# Editing a minibinder against a viral ribonuclease H

The target is a viral ribonuclease H, an enzyme that cuts the RNA strand of RNA–DNA hybrids.

Target sequence: MYNIFTDGACRGNPGAASWAFVVYNSSGDEVGHKSGIDGLSTNNAMELEAILSALCHVATNADKYKSVGGVTIHTDSAFCVNVVTQWMDGWQANGWTKKSPGPIKNLEVIKKIHKYWHICGNTVGNVQLAKVAGHSGVRGNERADELCNIALDTMK

Starting 90-residue minibinder: SAEEIARKDKEAMFEIGGIWYDVNDLLEILSGSGDEKRPEDVRELERIERDMQALLQKYDVSKFTATTRRLVEQGKELIAEARRIIESRR

The two are predicted to dock like this:
């Protein structure tokens, strides 16, 4: 089973922003990573973008992830875990609306997450999203944070 | 009945999702708005607090699934955090 750690970062909120994910094989070796930047975004948006990018990566490599018994995607964002595992299916069923007033922010990213989450479930089977404590010393989470900072530094 | 509890759990899950979402959004707004105590943030927090109180009066959450109970407890924690931030402002 593989593990993917995701993170988002923002210097200011809103501000210069980045996202990253890092892939660990079953032996705990880093076997891949990816990052991106946005000149003006928010922390929640970057956390969601990191998860979307990880899901797209898993979907593109579904045969591999299925053959290794699946993948756990890790985030330190309780918001992202709740969106993906508790709320987005109900929002989709209700025409992408929430109970309380006002729109769902980041809705376009969330719609894509919904699509790829179910693609990954259907093609890989064992795909999980788990909460990791931020700054807890977990190696993969620290590495994803490092990649975010490296990406932000490229924005001069 | 078990059917009634399950139906109310689903209703409460939808309601807590809105509360949880709104207080999380308020916390993001507060992180970007500096040290000013803004009347609109106070009003939004007070609305969210009323919605949580109404949820807790409407439902016996202790009878619901662990997932619903966890989301309610997380919502309370987020509301308390937002209250602390706003009260620290000028």

The site on the target includes an aromatic patch (Phe79, Trp87, Trp91), a lysine-rich loop (Lys98, Lys99, Lys105) and a polar cluster (Asn13, Thr42, Asn43, Asn44). The starting binder meets it mainly with its first helix. All structures and outcomes here are computed predictions, with nothing measured in an assay. Each round makes one edit to the baseline, the best design so far.

Round 1. The first edit takes binder glutamate 28 to serine. The glutamate lies against the target's Thr42 and Asn44 and hydrogen bonds to Asn44. The edit is expected to make little difference, so the baseline stays. Serine gives up those contacts but hydrogen bonds to the target's Asn13, and binder Met13 and Phe14 gain contact with the target's tryptophans, which may offset the loss.

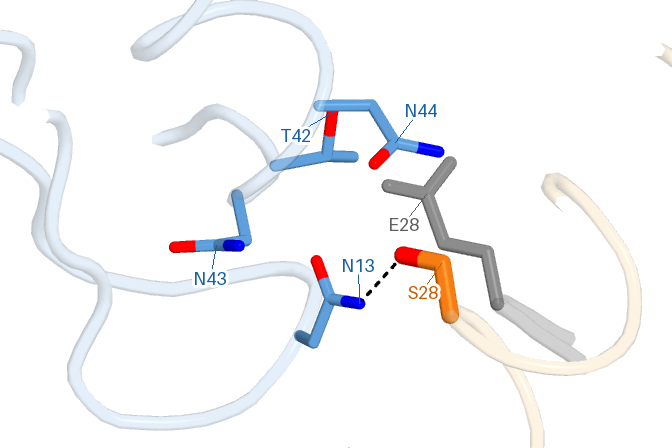
Glutamate 28 to serine, with the old side chain in gray, the new one in orange, and target residues Asn13, Thr42, Asn43 and Asn44 in blue. Dashes in these pictures mark polar contacts in a single prediction; the text counts only contacts that most of the models share.

Round 2. Binder isoleucine 29, which only grazes the target's Lys105, becomes valine. The prediction hardly moves, and isoleucine is retained. Valine grazes the same lysine, so the missing carbon probably does little at the interface.

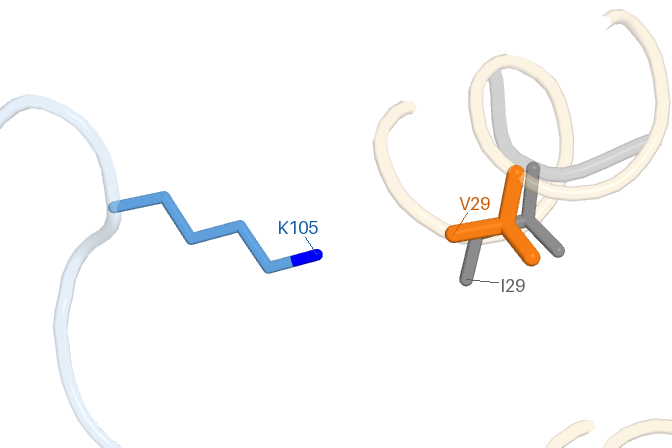
Isoleucine 29 to valine, beside target Lys105.

Round 3. In the binder's second helix, glutamate 44 changes to phenylalanine. The glutamate has no lasting contact with the target. This edit is expected to help, and it enters the baseline. Phenylalanine also stays clear of the target, but binder Met13 now rests on target Trp87, and binder Phe14 on target Trp91 and Asn94. The effect is presumably indirect, and the contacts do not reveal its cause.

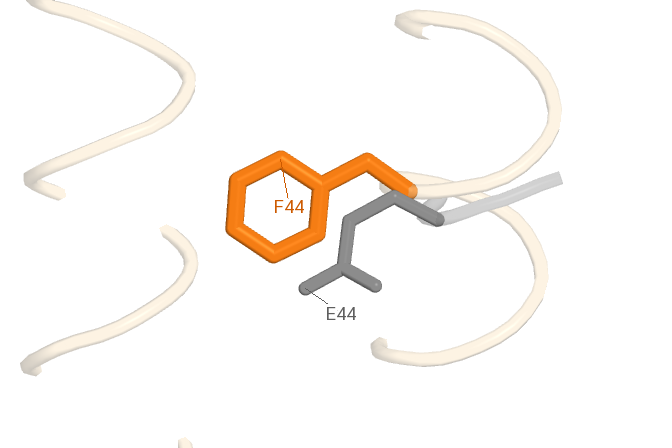
Glutamate 44 to phenylalanine, with no target residue near enough to draw.

Round 4. Threonine 67, in the binder's third helix, brushes the target's Gln86 and is changed to isoleucine. No real gain or loss is expected, and the baseline stands. Isoleucine sits more fully against Gln86, but nonpolar contact with this polar side chain seems to be worth little.

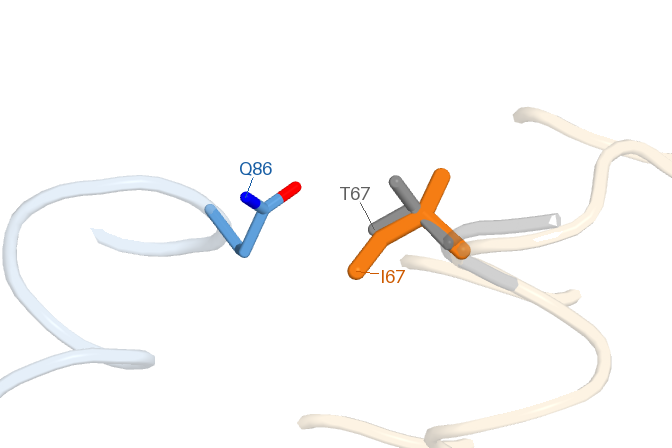
Threonine 67 to isoleucine, beside target Gln86.

Round 5. Next comes binder phenylalanine 14 to threonine. The ring lies against the target's Trp91, Asn94, Lys98 and Lys99. The design is predicted to fare about as before, and phenylalanine stays. Threonine holds none of those contacts, while binder Glu15 gains a salt bridge to target Lys99. That may compensate, or the ring may matter less than its reach suggests.

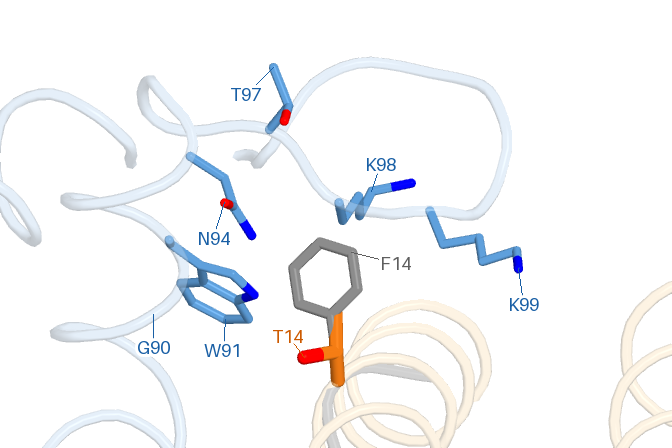
Phenylalanine 14 to threonine, with target Trp91, Asn94, Lys98 and Lys99.

Round 6. Binder isoleucine 16, in faint contact with the target's Trp87, becomes leucine. The swap is expected to help and is carried forward. Leucine touches Trp87 just as faintly. Elsewhere, the backbone of binder Gly18 hydrogen bonds to target Ser100, binder Leu71 trades target Trp87 for Asn82, and binder Tyr21 leaves target Trp91. Leucine suits helices better than isoleucine, so it may subtly reseat the first helix.

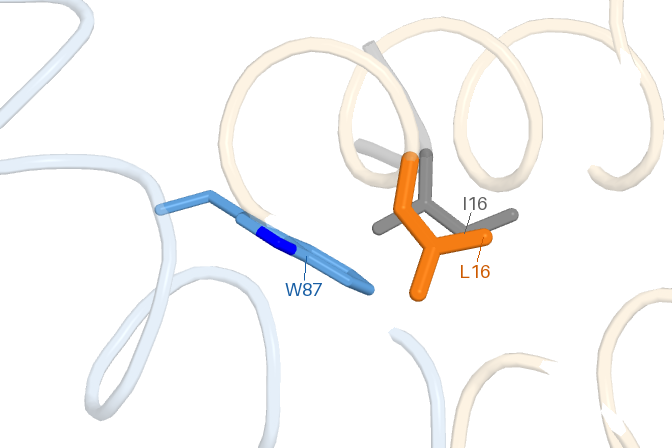
Isoleucine 16 to leucine, beside target Trp87.

Round 7. This round changes binder glutamate 28 to leucine. In the current baseline, its side chain hydrogen bonds to the target's Thr42 and Asn44, and its backbone to Asn13. The edit is expected to hurt badly and is dropped. Leucine leans on Asn13 and keeps the backbone bond but loses the others, and binder Trp20 comes off target Phe79. The likely cost is placing a greasy side chain among polar groups it cannot bond with.

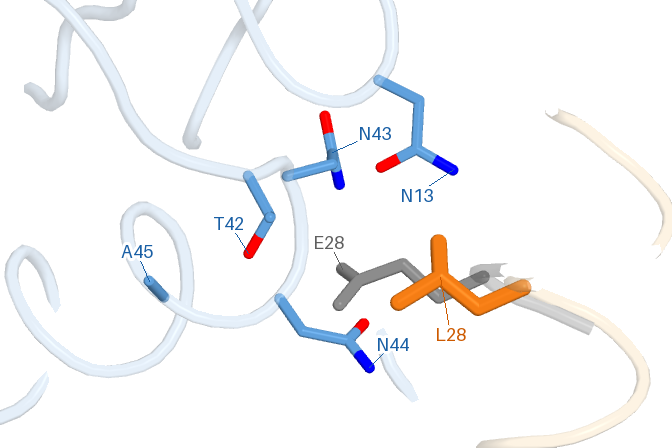
Glutamate 28 to leucine, with target Asn13, Thr42, Asn43 and Asn44.

Round 8. Aspartate 51, in the binder's second helix, skims the target's Ser100 and is replaced by proline. This is expected to hurt, so aspartate remains. Proline makes no stable target contact, and binder Trp20 moves from target Ala78 toward Asn82 and Val83. Lacking a backbone amide hydrogen, proline probably distorts its helix and unsettles the binding face.

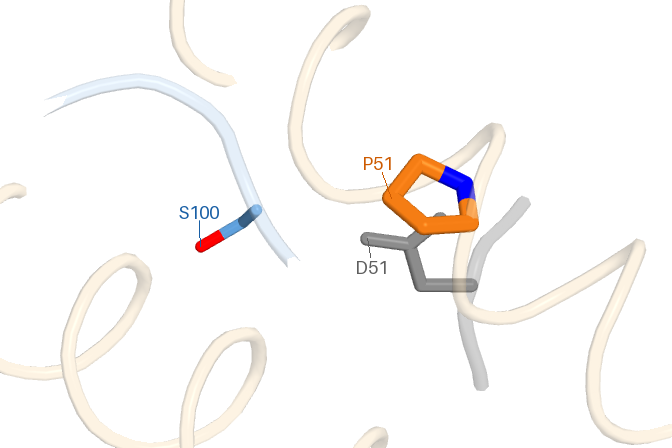
Aspartate 51 to proline, near target Ser100.

Round 9. Binder glutamate 28, still hydrogen bonded to the target's Thr42 and Asn44, becomes threonine. The edit is expected to hurt and is set aside. Threonine keeps a bond to Asn44 and the backbone bond to Asn13 but loses Thr42, while binder Trp20 loses target Ala78. Since serine was tolerated on an earlier baseline, short reach is an incomplete explanation. Threonine's branch close to the backbone may fit poorly here.

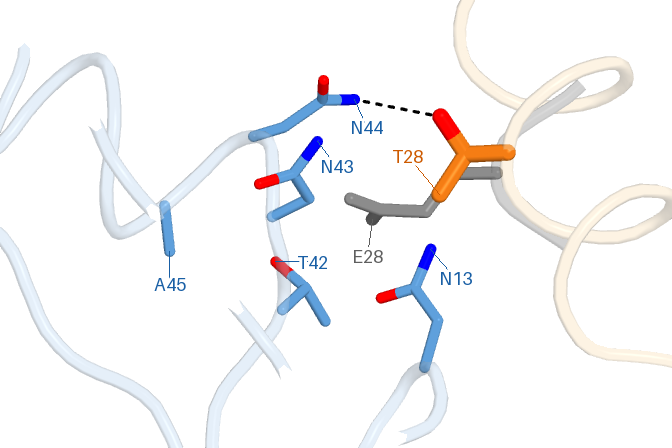
Glutamate 28 to threonine, with target Asn13, Thr42, Asn43 and Asn44.

Round 10. The edit is binder tyrosine 21 to glutamate. Tyrosine nestles against the target's Phe79, Lys98, Ile104 and Lys105 and hydrogen bonds to the Lys105 backbone. The change is expected to help, and the baseline takes it up. Glutamate keeps that bond and most of the packing, touches target Trp91 and forms a salt bridge with Lys98. Binder Glu15 also pairs with target Lys99, although binder Lys58 comes near that same positive charge. An acid plausibly complements this lysine-rich loop better than a neutral ring does.

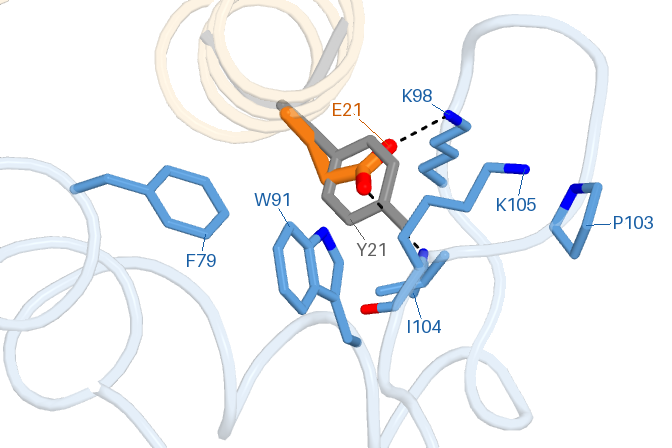
Tyrosine 21 to glutamate, with target Phe79, Trp91, Lys98, Ile104 and Lys105.

Round 11. Binder glutamate 21, paired with the target's Lys98 and bonded to the Lys105 backbone, now becomes tryptophan. The edit is expected to hurt severely, and glutamate stays. Tryptophan packs broadly, reaching target Ile110, but makes neither polar interaction, and binder Glu15 loses its bridge to target Lys99. Tyrosine and glutamate both bond to the Lys105 backbone, which suggests that extra bulk cannot replace that bond.

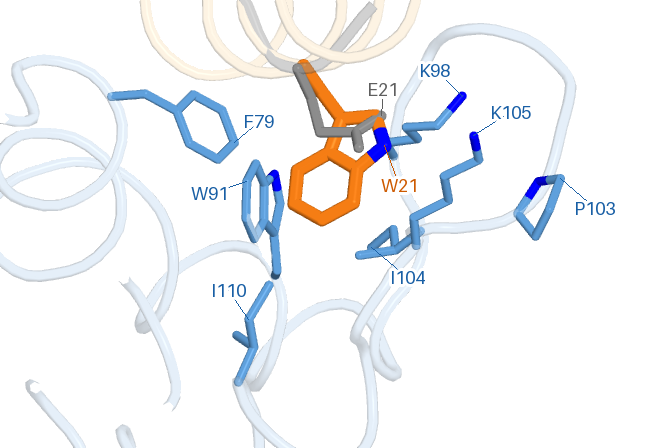
Glutamate 21 to tryptophan, with target Phe79, Trp91, Lys98, Ile104, Lys105 and Ile110.

Round 12. Binder glutamate 15, which forms a salt bridge with the target's Lys99, is changed to glycine. The expected effect is negligible, and the baseline holds. Glycine scarcely reaches the lysine. This bridge apparently contributes little, as is common for ion pairs exposed to water.

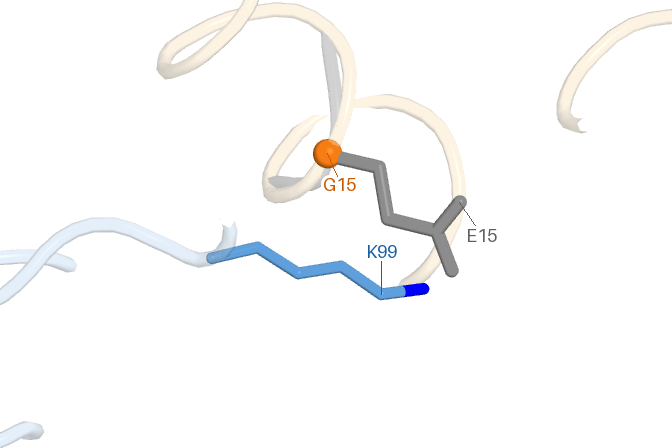
Glutamate 15 to glycine, beside target Lys99.

Round 13. Binder asparagine 24 rests on the target's Phe79 and is edited to glutamate. This one is expected to hurt, so it is not kept. Glutamate still rests on Phe79, but binder Trp20 loses target Ala78. The new charge gains no partner and may be unwelcome between an aromatic ring and the binder's own Glu21, Asp25 and Glu28.

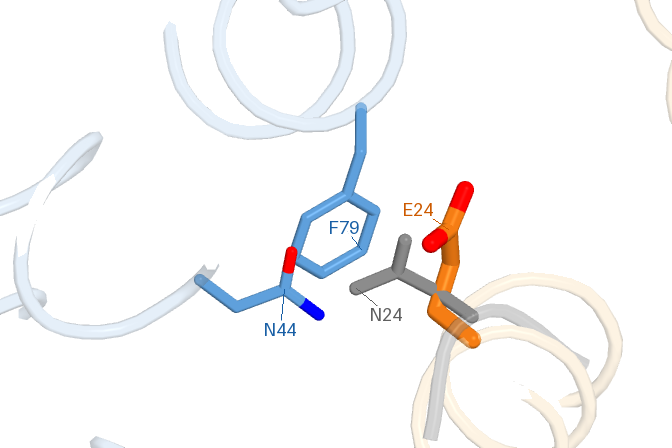
Asparagine 24 to glutamate, with target Asn44 and Phe79.

Round 14. Here binder glutamate 28 becomes aspartate. The glutamate contacts the target's Asn13 and hydrogen bonds to Thr42 and Asn44. The two designs come out about level in the prediction, and glutamate is retained. Aspartate hydrogen bonds to Asn13, Thr42 and Asn44, and the backbone of binder Asn24 also bonds to target Asn44. The shorter acid seems able to do the same job.

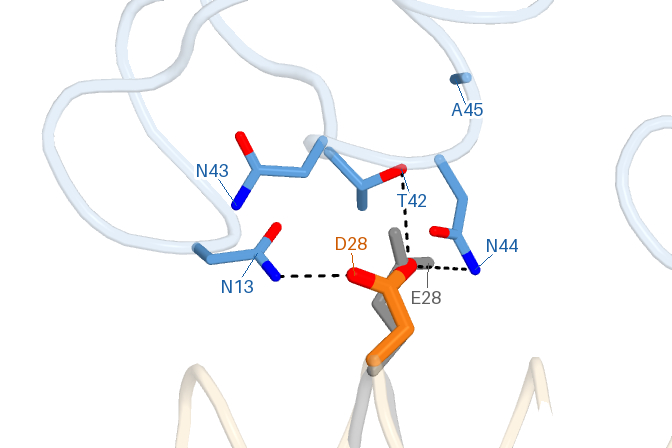
Glutamate 28 to aspartate, with target Asn13, Thr42, Asn43 and Asn44.

Round 15. Binder glutamate 28, with the same bonds to the target's Thr42 and Asn44, changes to tyrosine. The edit is expected to hurt, leaving the baseline as it is. Tyrosine instead lies against target Cys10, Asn13 and Asn43 and bonds to the Cys10 backbone. The whole binder shifts, its Phe14 moving from target Asn94 and Lys98 to Pro103 and Ile104. The ring is probably too large for the glutamate's place.

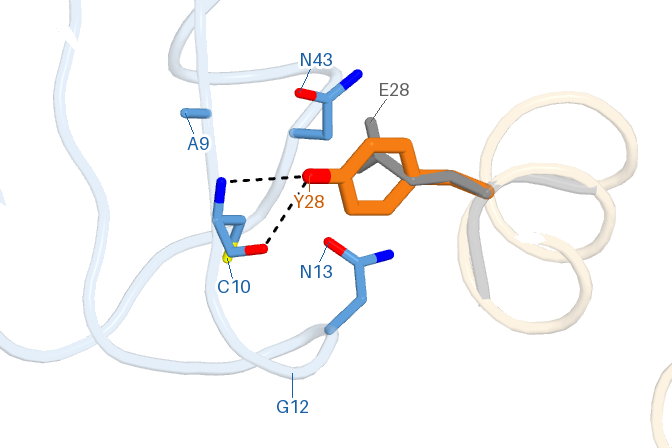
Glutamate 28 to tyrosine, with the old binder laid onto the new pose near target Cys10, Asn13 and Asn43.

Round 16. Binder glycine 17, lightly touching the target's Trp87 and Trp91, becomes serine. The edit is expected to be roughly neutral, and glycine remains. Serine fits against both rings and hydrogen bonds to Trp91, but binder Met13 loses its backbone bond to target Trp87. The gain and loss may cancel.

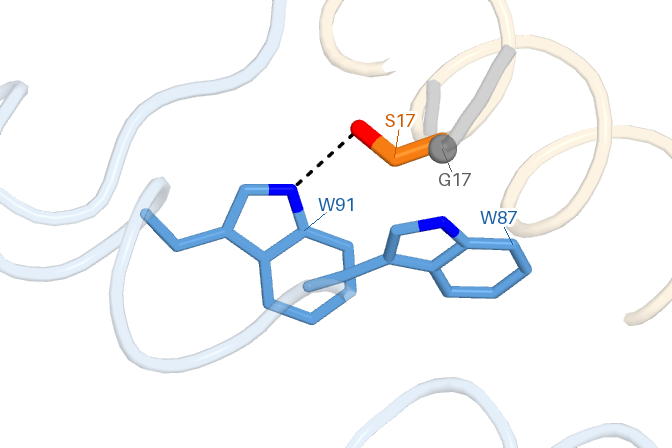
Glycine 17 to serine, with target Trp87 and Trp91.

The best design overall is the one from round 10, carrying isoleucine 16 to leucine, tyrosine 21 to glutamate and glutamate 44 to phenylalanine. It is predicted to be far better than the start, with a confidently modelled interface.

Final sequence: SAEEIARKDKEAMFELGGIWEDVNDLLEILSGSGDEKRPEDVRFLERIERDMQALLQKYDVSKFTATTRRLVEQGKELIAEARRIIESRR

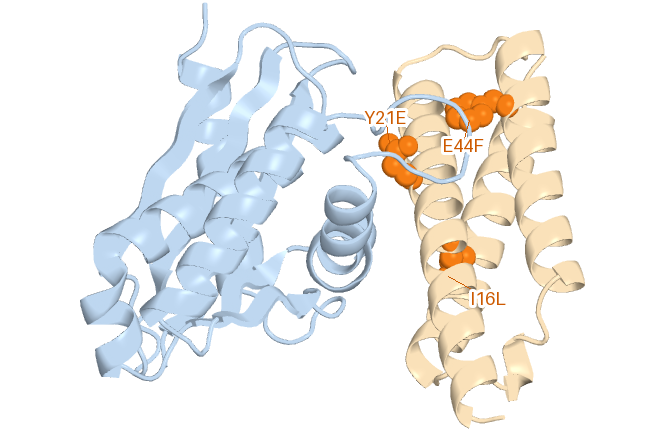
The final complex, with the target in pale blue, the binder in pale orange and the side chains that differ from the start as orange spheres.

For this target, the predictions favor a helix with well-placed polar groups at binder positions 21 and 28. Position 21 does best with glutamate, which pairs with target Lys98 and bonds to the Lys105 backbone. Position 28 suits glutamate or aspartate facing target Thr42 and Asn44, with serine tolerated on the starting design. Binder Trp20 covers target Ala78, Phe79 and Trp87, and Asp22 pairs with target Lys98, though neither was edited. Neutral asparagine is preferred to glutamate at binder position 24, while positions 14, 15, 17, 29 and 67 tolerate the substitutions tried. Leu16 and Phe44 in the binder appear to help indirectly.

The predictions disfavor tryptophan at binder position 21, leucine, threonine or tyrosine at 28, and proline at 51. Added packing alone brings no expected gain, and it is costly where it displaces the hydrogen bonds at positions 21 and 28.